Q: What surface does this nanobody cover on its target, a GNAT acetyltransferase domain protein from Prosthecobacter debontii?

Target: MEALECLLEYGFDTLGLHRVIAITSDQNHAAASLFRRLGFRQEAHHIEHRWYKSSWESEFVFALLKREWELRSQKEA

Starting nanobody: QVQLVESGGGLVQPGRSLRLSCAASGYPVRNLNIAWYRQAPGKQRELVASIFILGFTLYADSVKGRFTISRDNGKNTVYLQMNSLKPEDTAVYYCNVFPYDYWGQGTQVTVSS

Predicted starting complex, target first:
């Protein structure tokens, strides 16, 4: 949580980034839960997109806009 | 204290590829959150991509689909594969360990015909 929030604060608030994309295995439930708690929106689920260690893996793609980040940050104030 | 050394930069034509390396020493890269940033002359530093200890990756929208960040724990190195390079990708690229704010010296990437 702390490291991701640090990165987003720097990128959005300091560097003026508009939008970021986060990608994780759909089996990485900790990462998916973290993204949802921070207000990321799931924009894709790539089913069996990648062959890895003798199985097909699926991935979630999440996104967050600067305006969405700013609304969440104000709520925490 | 972790030390970071970037390498792999150079002069390339538009549409070509480069792979940047961020070699870490002093601490295992598998236990570090590492990001790539870039800065062109006269412009503000820009987030490019990051890889987290939890195994997920994050990208600025401007490089999505063209750049891929990865980690090789055996070589204690994080890579940035840059495909379909454009003139606007010209910058000095830095790797960074966050939130502890350790930075490398940077490597120059120039995309020009």

A: It covers a largely hydrophobic patch: the target's first helix, including A3, L4, L7 and Y10, a strand from R19 to T24, and a second helix bearing A31, L34 and F35. The nanobody reaches it with CDR2, CDR3 and framework residues. Numbering is sequential along each chain, with no antibody scheme. All structures and effects here come from comparing computed models, not from measurement.

Q: Taking this design as the parent, what does F52->L + L54->W do in CDR2?

A: The variant is predicted to bind far worse. In the parent, F52 rests against the target's A3, L4 and L7, and the backbone of L54 hydrogen-bonds to target N28. The variant has no reliable placement, so neither mutation can be singled out.

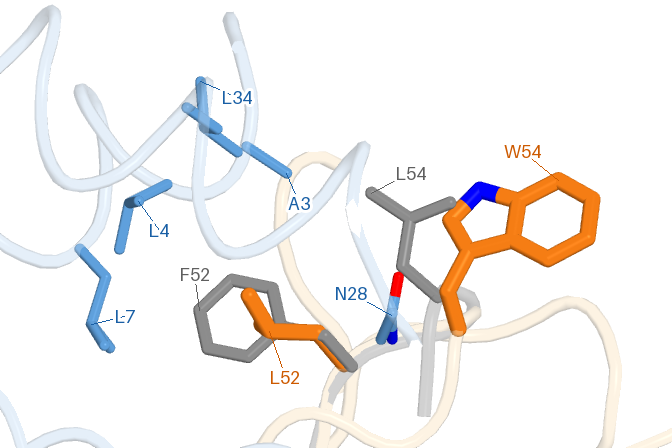
F52->L + L54->W overlaid on the parent's pose near A3, L4, L7 and N28, with old side chains gray, new ones orange and target residues blue. These views use one predicted model apiece and draw its polar contacts as dashes; the text goes by what most predictions agree on, which may be fewer bonds.

Q: What about N31->D in CDR1 + D101->N in CDR3?

A: Predicted binding is improved, and this becomes the parent. Neither position touches the target consistently, before or after, so the contacts leave the gain unexplained.

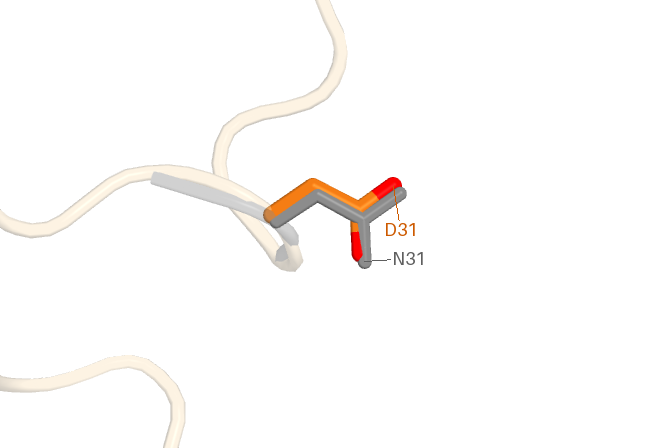
N31->D, with no target residue close enough to draw.

Q: And L58->I in CDR2 + Y100->R in CDR3?

A: This outperforms the parent in silico, and both mutations are kept. L58 lies against target L7 and V20, whereas I58 meets L4, L7 and A22, and framework W103 gains contact with target Y10. Isoleucine's branched shape may suit this spot between helix and strand, though R100 could contribute without any lasting contact.

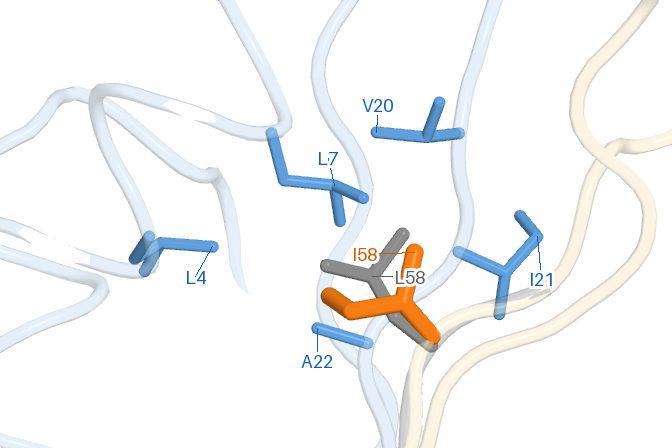
L58->I among target L4, L7, V20 and A22.

Q: How does S50->G + F52->M fare in CDR2?

A: It is expected to be a stronger binder and becomes the parent. Both positions give up target L7, as does I58, while M52 keeps A3 and L4. Framework L47 also leaves target L17. Flexible methionine and tiny glycine might let CDR2 settle more comfortably, but lost contacts alone do not explain the gain.

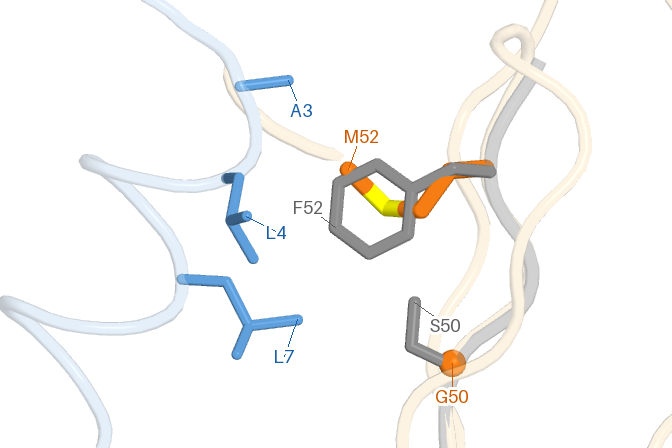
S50->G + F52->M beside target A3, L4 and L7.

Q: What happens with N33->D in CDR1 + L54->F?

A: The pair is predicted to be strongly deleterious, and no convincing complex forms in the model. The parent's N33 touches target A3, while L54 now sits against A30 and A31. A charge or a bulky ring could be awkward beside these small nonpolar residues.

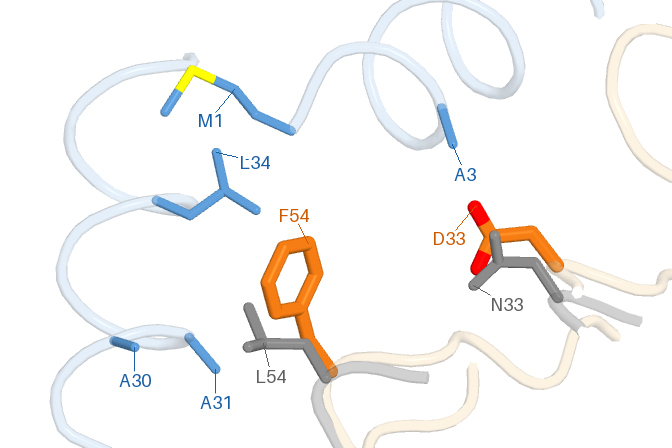
N33->D + L54->F near target A3, A30, A31 and L34.

Q: What about R100->Y + N101->D, restoring the original CDR3?

A: Predicted binding is greatly reduced, and the pose becomes uncertain. Neither parent residue holds a stable contact with the target, so any role is probably indirect, perhaps through loop shape or net charge.

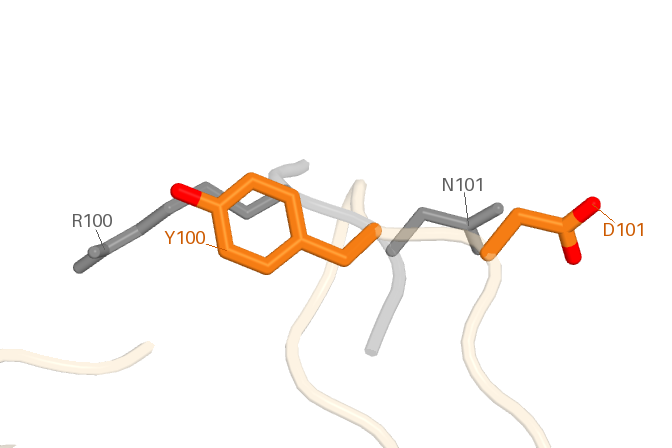
R100->Y + N101->D overlaid on the parent's pose, with no target residue close enough to draw.

Q: And L54->S + T57->K in CDR2?

A: This variant underperforms badly in silico. S54 only grazes target N28, losing the hydrogen bond and the packing against A30 and A31. K57 keeps its backbone bond to target I23 but brings a positive charge near target R50, which may repel it. Framework R45 also loses its hydrogen bond to target Y10.

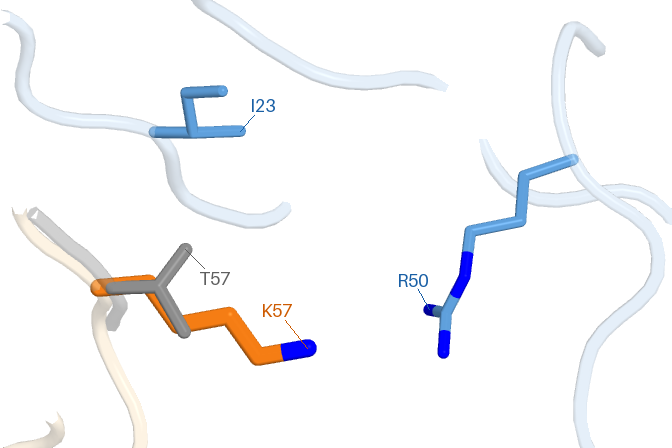
T57->K near target I23 and R50.

Q: What does F56->W + T57->A do in the same loop?

A: It is expected to be a much weaker binder, with no dependable pose. The parent's F56 nestles among target L4, T24, A31, L34 and F35, a pocket that tryptophan may overfill. Alanine could still make T57's backbone bond, but it favors strand geometry less than threonine does.

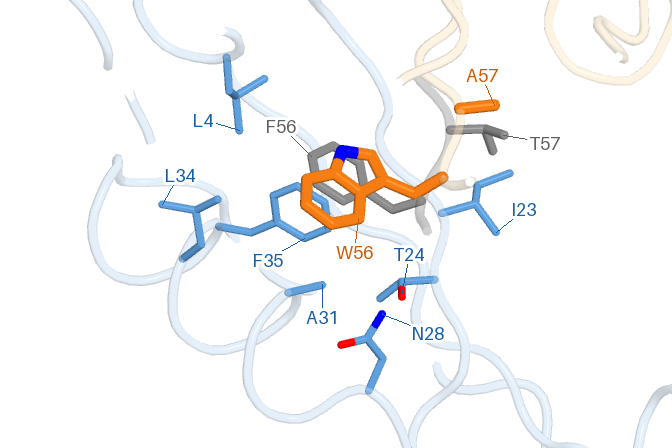
F56->W + T57->A by target L4, I23, T24, A31, L34 and F35.

Q: How about N33->S + F98->M, the latter in CDR3?

A: The variant is predicted to bind worse. S33 scarcely reaches target A3, though M98 retains F98's contacts with A3 and L7. Binder M52 and I58 both lose target L4, I58 shifts toward L7 and V20, and the R45 hydrogen bond disappears, suggesting an altered fit along the helix.

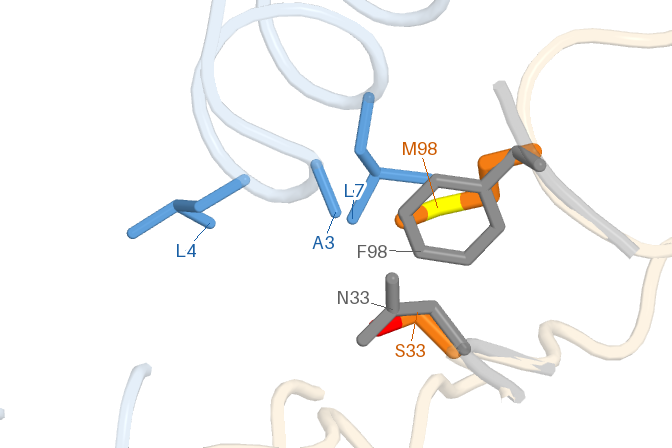
N33->S + F98->M beside target A3, L4 and L7.

Q: And N33->L + L54->M?

A: Predicted binding falls sharply, and the model cannot place the nanobody with confidence. Both new side chains are hydrophobic, so that property alone seems insufficient against target A3, A30 and A31. Shape may matter at either position.

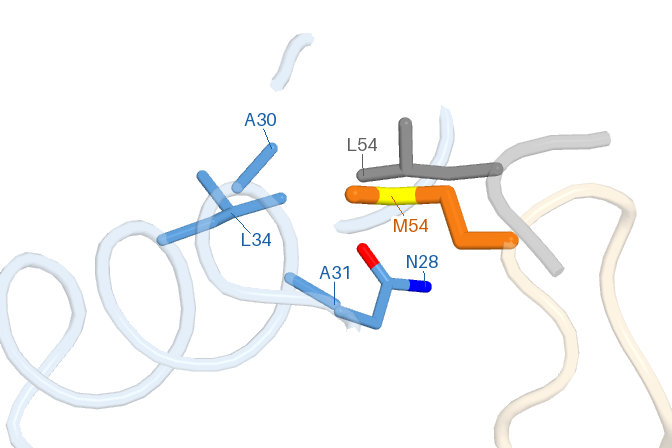
L54->M near target N28, A30, A31 and L34.

Q: What comes of Y59->T in CDR2 + P99->L in CDR3?

A: Together they are predicted to be highly deleterious, leaving no trustworthy pose. The parent's Y59 pairs backbone to backbone with target I21 and lays its ring against I23, while P99 touches target C6. Threonine offers less surface, and losing proline may loosen CDR3.

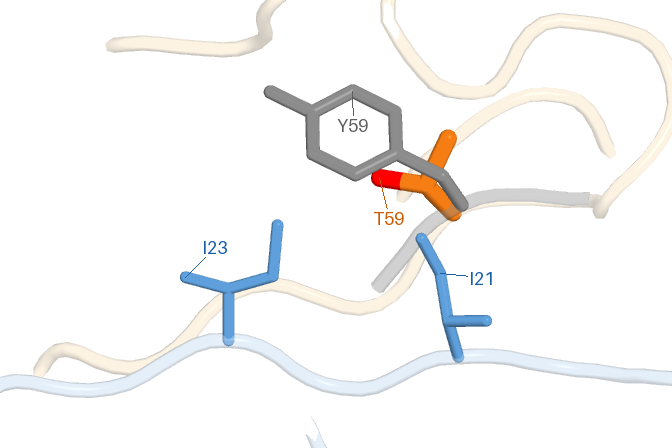
Y59->T beside target I21 and I23.

Q: What about I58->V + F98->S?

A: This is predicted to bind much worse. V58 keeps target A22 but trades L4 for L7, and small, polar S98 hardly reaches A3 and L7. Binder M52 loses its helix contacts and R45 its hydrogen bond. Shrinking both side chains probably leaves the hydrophobic helix poorly covered.

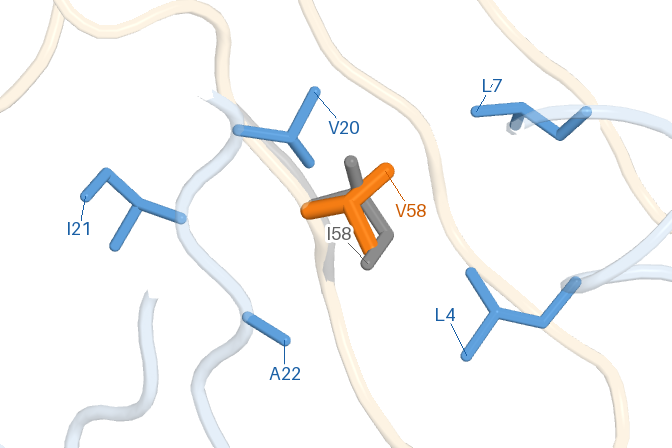
I58->V among target L4, L7, V20 and A22.

Q: And T57->S + F98->Y?

A: It underperforms the parent in silico. S57 preserves the backbone bond to target I23, while Y98 keeps L7 but loses A3. Again M52 leaves the helix and R45 loses its bond to Y10. The added hydroxyl at 98 may disturb the packing, although serine could share responsibility.

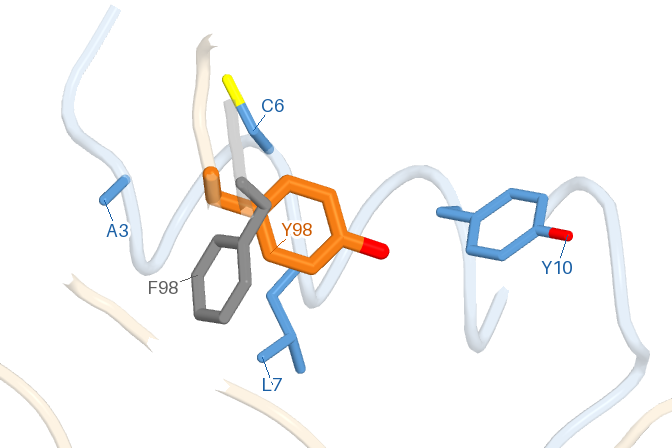
F98->Y near target A3, C6, L7 and Y10.

Q: How does F56->R + Y59->W fare?

A: A far weaker binder is expected, and its position on the target is unresolved. Arginine would put a charge into F56's mostly nonpolar pocket, which is usually costly, and tryptophan may fit differently over target I23.

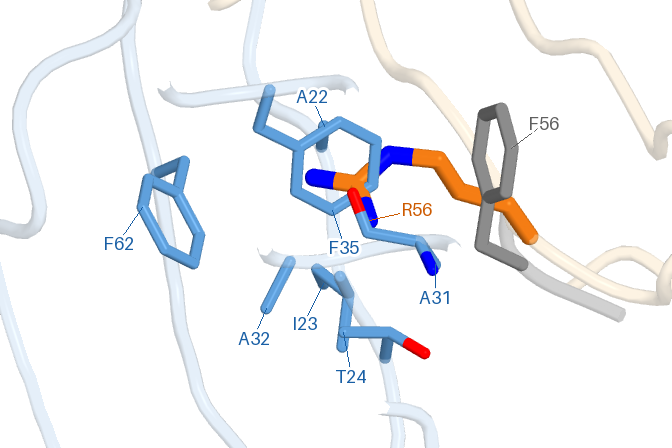
F56->R overlaid on the parent's pose near target T24, A31 and F35.

Q: What does I58->F + F98->M do?

A: Predicted binding is severely reduced, with no credible pose. Phenylalanine may be too large for I58's place between target L4 and A22. The milder loss with N33->S + F98->M points toward position 58, without isolating it.

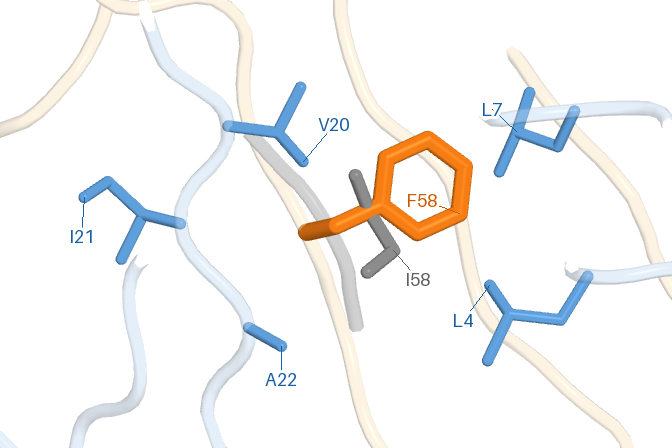
I58->F among target L4, L7, V20 and A22.

Q: And M52->L + F56->Y?

A: The variant is predicted to bind far worse. Both residues keep the same target neighbors, so the contacts do not explain it. Burying tyrosine's hydroxyl in the pocket could be costly, but leucine at 52 also appears in the earlier, poorly scoring F52->L + L54->W.

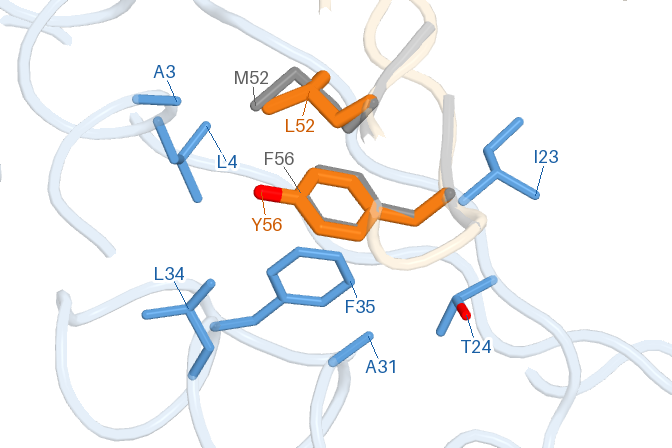
M52->L + F56->Y near target A3, L4, A31, L34 and F35.

Q: What about Y59->I + F98->M?

A: This underperforms by a wide margin in silico. I59 keeps the backbone bond to target I21 but no longer covers I23, M98 loses target A3, and R45's hydrogen bond goes. Strand pairing seems insufficient without the surrounding packing.

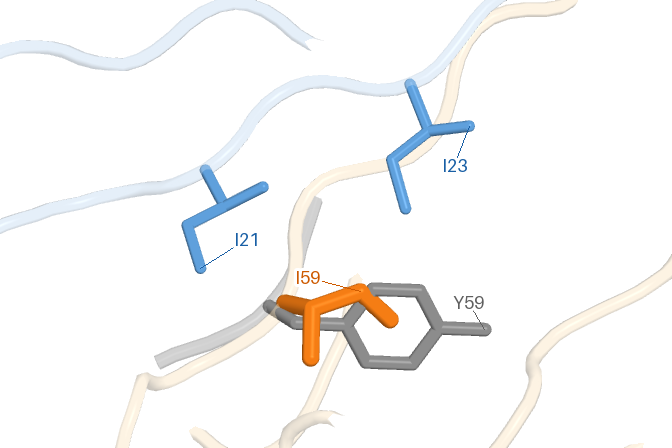
Y59->I beside target I21 and I23.

Q: Which design comes out best overall?

A: The one carrying N31->D + S50->G + F52->M + L58->I + Y100->R + D101->N. It is predicted to bind far better than the start, with a confidently modelled interface.

Final nanobody: QVQLVESGGGLVQPGRSLRLSCAASGYPVRDLNIAWYRQAPGKQRELVAGIMILGFTIYADSVKGRFTISRDNGKNTVYLQMNSLKPEDTAVYYCNVFPRNYWGQGTQVTVSS

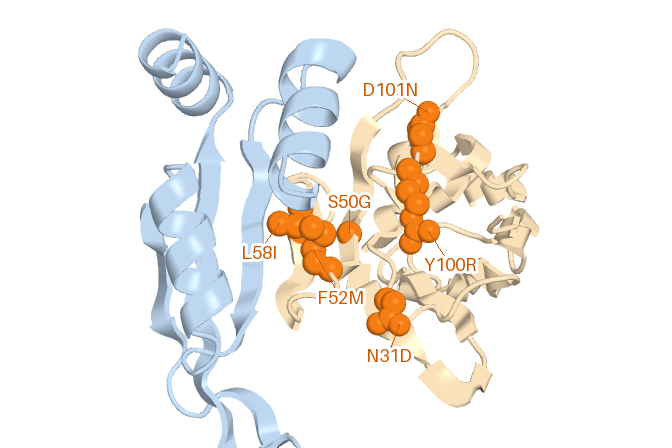
The final complex, with the target pale blue, the nanobody pale orange and side chains that differ from the start as orange spheres.

Q: What does this target want from a binder?

A: The predictions favor closely fitted hydrophobic side chains beside a paired strand. On the binder, that means phenylalanine at 56 in the pocket by target L34 and F35, leucine at 54 against the second helix, and N33, M52, I58, F98 and P99 along the first. The backbones of T57 and Y59 pair with target I23 and I21, with the tyrosine ring covering I23.

In the framework, Y37, Q44, R45 and W103 gather around target Y10 and L15, and D61 forms a salt bridge with target R19. The predictions also favor keeping G50, R100 and N101, despite their lack of direct contacts.

They disfavor extra bulk or polarity at 54 and 56, resizing 58, replacing the rings at 59 and 98, and a positive charge at 57 near target R50. Because every variant pairs two mutations, these preferences at single positions remain inferences.